The starting design is an 80-residue minibinder that lays a strand alongside a strand of its target, a DUF4926 domain-containing protein from Undibacterium rugosum. All structures and changes in binding described here come from computation, not experiment.

Target sequence: MIYRMQFASDVIRDGMGLELIDESNTVVAEVFRNDSTHELVFSAFTENIPFIEIEKLVSVARHDLQTFEDGTVLPMKKE

Starting design: GEFRLREEDGVLYAENDLDRFVVERVDGLVHAVAEFKPDHPYLENWPYPSVEFIFDYPADSLEEAYERALREYERILASQ

This is the structural model for those sequences.
């Protein structure tokens, strides 16, 4: 039961996703930063995902996708 | 570090001491994959031994897609 994460852009949805991937290379959950609506959206695509993996996913997404659902402007880069 | 660029057999490679990109055309899009080398400081707090960044863009050239991918990649790194 080994998981990993990856970032993946999506030009159709206009945003950046952080994907949780199981050992079968299946995306089982995602936090998507929608750059059109300024929202982070969580989706689970399978059942019985260990909660610790969801905690990791959400923590990384909040930190590295940069939240702006509160109106915070996304920087081009940060010093 | 600055990236060293080379193109070989329709694939653009960009690499410095900490990062590498591989950029190629796949099914009408330009597919860019970036990853950290093993000693990149970002991995210190990453919950897994590696991370990949995957970008698919409708781009006219490999270099254009690389530049878009690099911009978003640097934005994510700046969140640190």
């Amino acid at each position: 039961m080994i998981y990993r994460m990856q970032f993946a852009s999506d030009v159709i949805r206009d945003g950046m996703g952080l994907e949780l991937i199981d050992e079968s290379n299946t995306v089982v959950a995602e936090v998507f930063r929608n750059d059109s609506t300024h929202e982070l959206v969580f989706s689970a695509f399978t059942e019985n995902i260990p909660f610790i993996e969801i905690e990791k996913l959400v923590s990384v997404a909040r930190h590295d996708l940069q939240t702006f659902e509160d109106g915070t402007v996304l920087p081009m880069k940060k010093e | 570090g600055e990236f060293r660029l080379r193109e070989e057999d329709g694939v653009l490679y960009a690499e410095n001491d900490l990062d590498r990109f591989v950029v190629e055309r796949v099914d009408g899009l330009v597919h860019a994959v970036a990853e950290f080398k093993p000693d990149h400081p970002y991995l210190e707090n990453w919950p897994y031994p590696s991370v990949e960044f995957i970008f698919d863009y409708p781009a006219d050239s490999l270099e254009e897609a690389y530049e878009r991918a690099l911009r978003e990649y640097e934005r994510i790194l700046a969140s640190q």

The binder's E52, I54 and D56 use their backbones to hydrogen-bond with target F7 and S9. The loop carrying binder W46, P47 and Y48 covers target M5, V60 and their neighbors, while binder Y42, S79 and Q80 hydrogen-bond to target D64. Every substitution is made in the binder and compared with the baseline, the best design so far.

What happens with V51K and Y57W together? Predicted binding is reduced. Loop residue V51 originally rests on target F7, and strand residue Y57 on target V11. Added charge or bulk may suit these nonpolar partners poorly, but the mutant has no reliable docked structure to inspect.

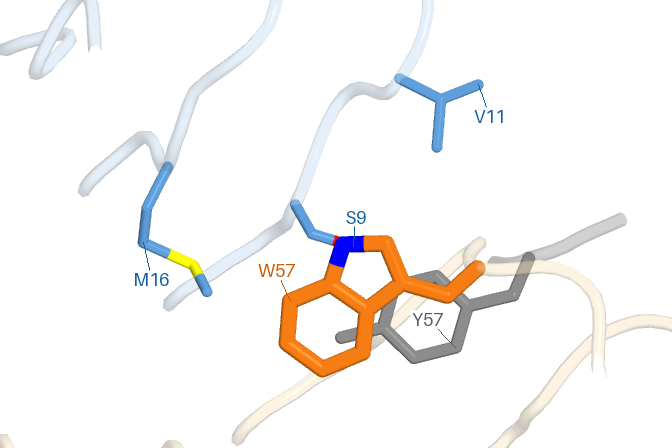
Y57W near target S9, V11 and M16, with the old side chain gray, the new one orange and target residues blue. Each close-up shows one of several predicted models, with close polar atoms joined by dashes; the text follows the consensus of the predictions, so the two can differ.

How does Y42L fare alongside W46F? The pair is computed to be unfavorable. Leucine cannot make helix residue Y42's hydrogen bond to target D64, and phenylalanine shrinks the ring lying on target M5, F7 and V60. The mutant's placement is uncertain, so its contacts are unknown.

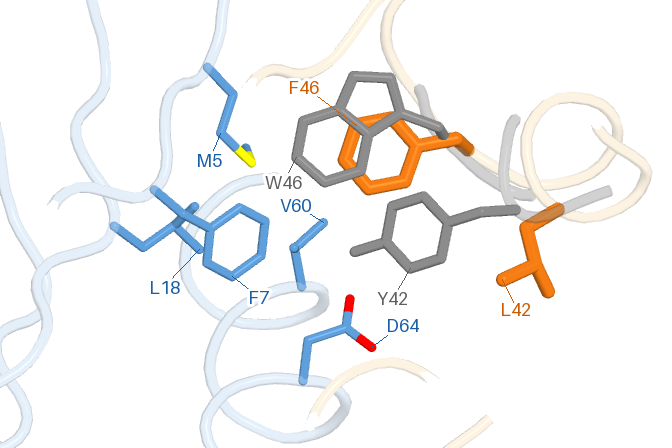
W46F and Y42L with target M5, F7, V60 and D64.

What about W46F alone? Predicted binding is greatly improved, and this mutant becomes the baseline. F46 gives up target F7 but keeps M5 and V60, while binder Y48 gains contact with target K56. A compact nonpolar ring may let the loop settle better. The result also implicates Y42L in the previous loss.

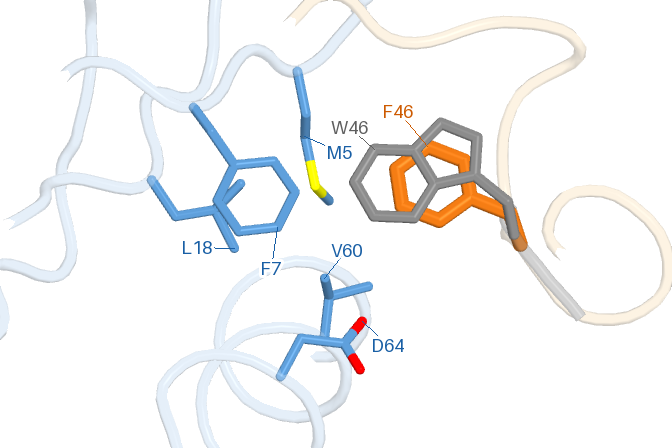
W46F among target M5, F7, L18, V60 and D64.

Do P58Y and Q80R make a difference? Predicted binding is essentially unchanged. In the loop after the pairing strand, Y58 lies against target V11, which proline only grazes. At the binder's tip, R80 replaces a hydrogen bond to target D64 with a salt bridge, and binder I76 also meets D64. These gains do not displace the baseline.

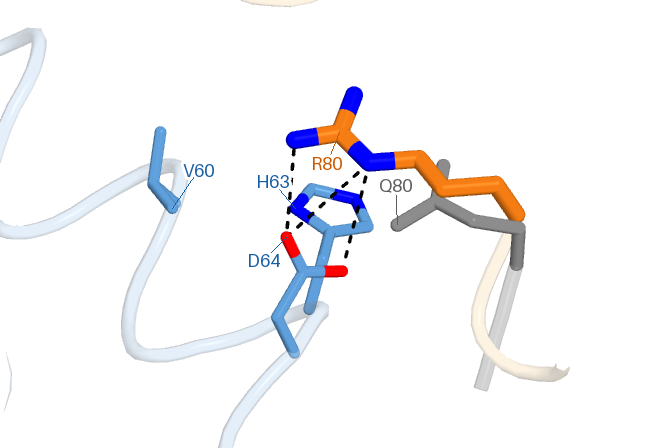
Q80R beside target V60, H63 and D64.

What does P58Y do by itself? It too leaves predicted binding about level, and the baseline stays. Tyrosine again makes fuller contact with target V11, which apparently is not enough on its own.

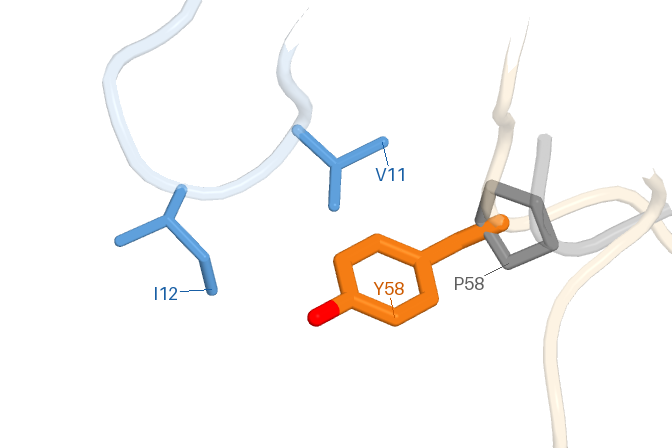
P58Y next to target V11 and I12.

How do L5I and E52Q affect the design? They are predicted to weaken binding. Position 5, in the first strand, has no lasting target contact with either side chain, and Q52 retains E52's backbone bond to target F7. The contacts leave the loss unexplained.

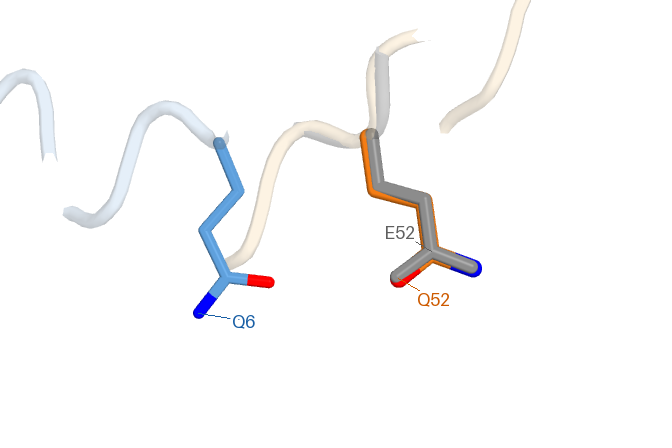
E52Q beside target Q6.

What follows from Y48D with F53Y? Predicted binding is sharply reduced, and no dependable complex emerges. Y48 normally lies across target Y3, R4, M5 and K56 and hydrogen-bonds to target E53. Aspartate could lose that coverage and repel E53, while F53Y adds a hydroxyl to a strand residue resting on target F7. Either could be responsible.

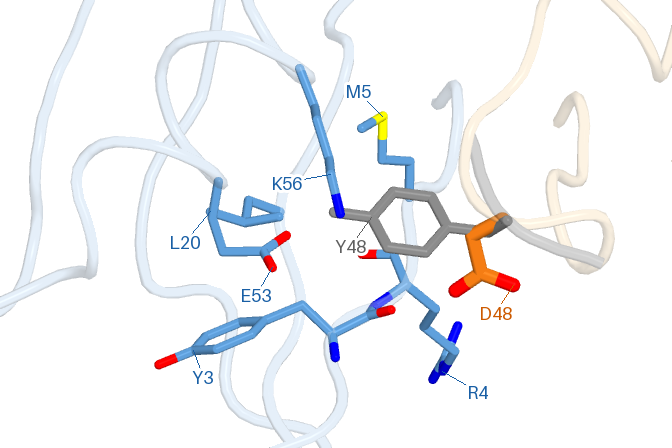
Y48D with target Y3, R4, M5, E53 and K56.

And if P58Y is paired with Y66F? The combination is computed to be favorable, and both substitutions enter the baseline. Y58 sits against target V11, now joined by binder L29, and binder I76 meets target D64. Position 66, in the second helix, has no persistent target contact before or after. Since P58Y alone is neutral, Y66F appears to help indirectly, alone or in concert with it.

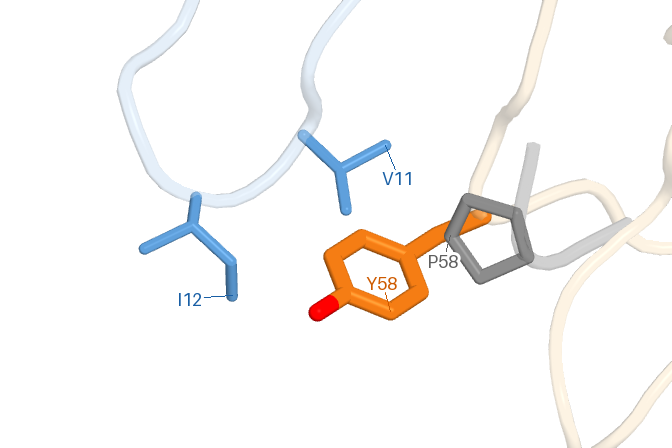
P58Y alongside target V11 and I12.

Where do F46Y and R75K lead? They are predicted to weaken binding substantially. Y46 keeps target V60, reaches F7 and hydrogen-bonds to D64, but leaves M5. In the second helix, K75 escapes arginine's proximity to the positive target R33, yet loses target T67 and shifts its backbone partner from F68 to E69. The new hydrogen bonds may not repay the lost packing, though neither substitution is isolated.

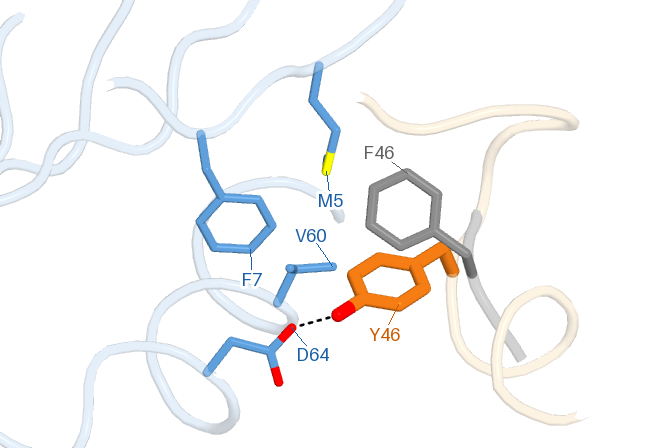
F46Y amid target M5, F7, V60 and D64.

What is the effect of Y48M with D56Y? Predicted binding is reduced. Methionine preserves Y48's packing but cannot supply its hydrogen bond to target E53, a plausible cost. Y56 keeps the backbone bond to target S9. Binder V51 and E52 gain contacts with target M5, and E52 forms a salt bridge with target R4, without making up the loss.

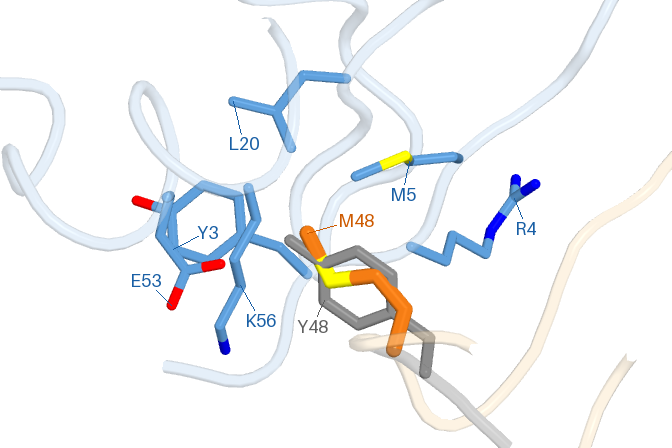
Y48M with target Y3, R4, M5, E53 and K56.

How do F36P and E52Q behave together? Predicted binding is improved, and both are carried forward. Position 36, in the fourth strand, has no regular target contact either way. Q52 keeps the backbone bond to target F7, and binder I54 loses touch with target Q6. None of this explains the gain. E52Q also appears in an earlier unfavorable pair, so its own contribution is unclear.

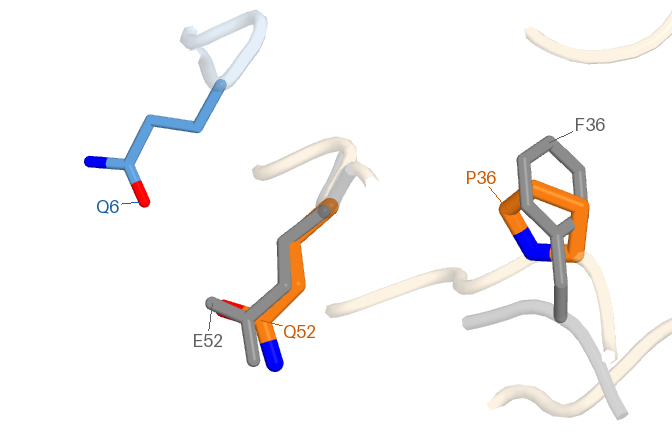
E52Q and F36P, with target Q6.

Does E72Q alter anything? Predicted binding is effectively unchanged, so E72 stays. By now this helix glutamate only brushes target R33, while glutamine hydrogen-bonds to target E69 instead. The exchange may be roughly even.

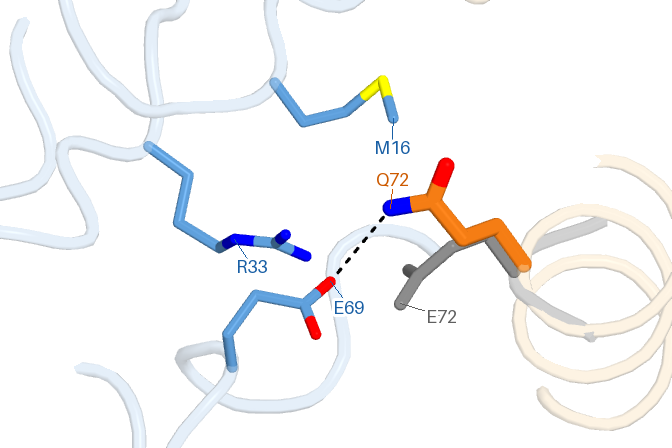
E72Q near target M16, R33 and E69.

What comes of Q52H and I76S? The mutant is computed to be strongly unfavorable. H52 maintains the backbone bond to target F7, but helix residue I76 loses its contact with F7 on becoming serine, which only skims target D64. Binder R75's proximity to target R33 also disappears. Lost hydrophobic packing is a likely cause, although histidine may contribute.

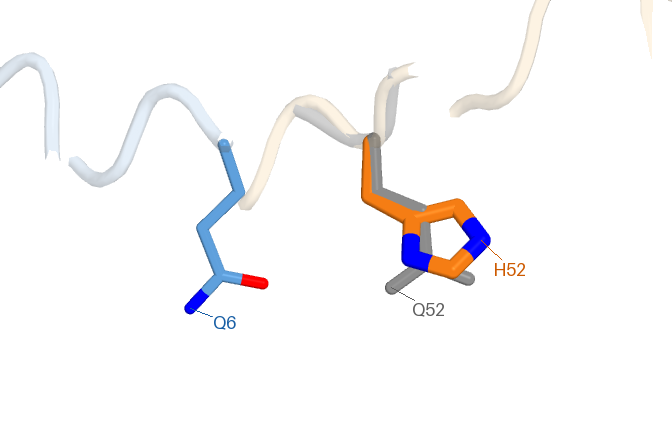
Q52H next to target Q6.

How does the design respond to F46Q with F53L? Predicted binding is markedly reduced. Q46 still touches target M5 but loses V60, while L53 remains against target F7. Binder V51 and I54 pick up target M5 and Q6, respectively. Polar glutamine probably suits this nonpolar patch poorly, though losing the ring at 53 could also matter.

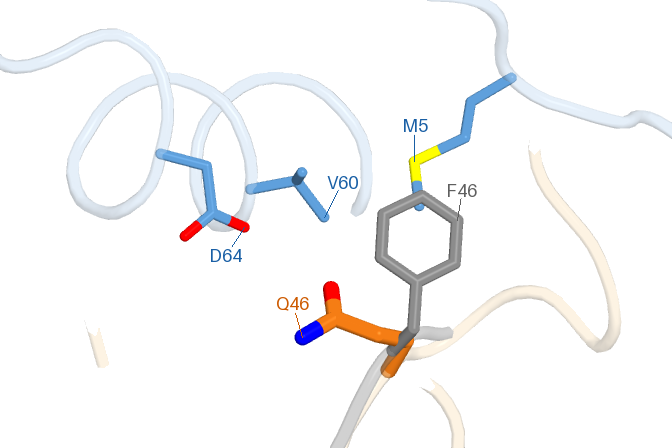
F46Q with target M5, V60 and D64.

What about Y42H combined with D56F? These are predicted to weaken binding severely. The baseline has Y42 bonded to target D64 and D56's backbone bonded to target S9, but the mutant cannot be positioned with confidence. Shorter histidine may fail to reach D64, and phenylalanine may fit poorly at the strand's end.

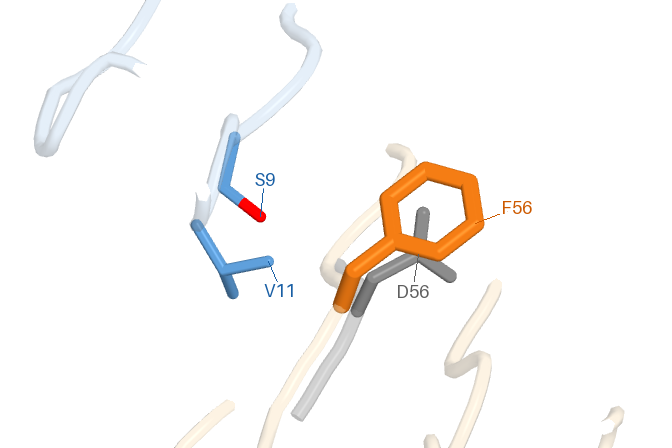
D56F beside target S9 and V11.

What does Y48N do alone? Predicted binding is greatly reduced. Asparagine hydrogen-bonds to the backbone of target Y3, but surrenders tyrosine's broad packing and its bond to target E53. Binder I54 regains target Q6. A small polar side chain seems unable to replace a ring bearing a hydroxyl, consistent with the aspartate and methionine mutants.

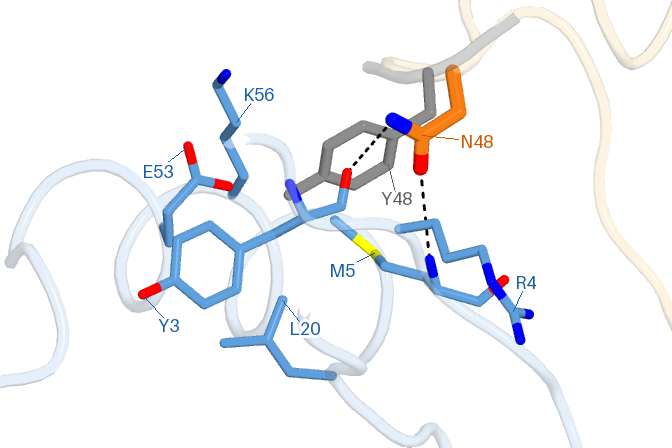
Y48N among target Y3, R4, M5, E53 and K56.

The best design overall carries F36P, W46F, E52Q, P58Y and Y66F. Its interface is confidently modelled, and its predicted binding is much stronger than the starting design's.

Final design: GEFRLREEDGVLYAENDLDRFVVERVDGLVHAVAEPKPDHPYLENFPYPSVQFIFDYYADSLEEAFERALREYERILASQ

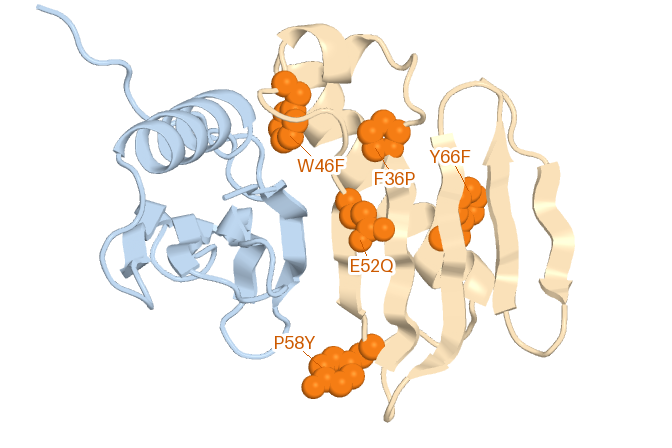
The final complex, with the target pale blue, the binder pale orange and side chains that differ from the start as orange spheres.

For this target, the predictions favor a binder strand whose backbone at 52, 54 and 56 pairs with target F7 and S9, with nonpolar binder residues V51, F53 and I76 covering F7. The clearest preferences are in the binder's loop: phenylalanine at 46 against target M5 and V60, and tyrosine at 48, providing both broad packing and a hydrogen bond to target E53. Binder Y42 also appears worth keeping for its bond to target D64.

The predictions argue against shortening binder Y48 or Y42 and, less certainly because the substitutions come in pairs, against polar residues at 46, 51 or 76 and large aromatics at 56. Extra contact with target V11 or a salt bridge to target D64 brings no computed gain by itself, whereas changes away from the interface, at binder 36 and 66, accompany predicted improvements.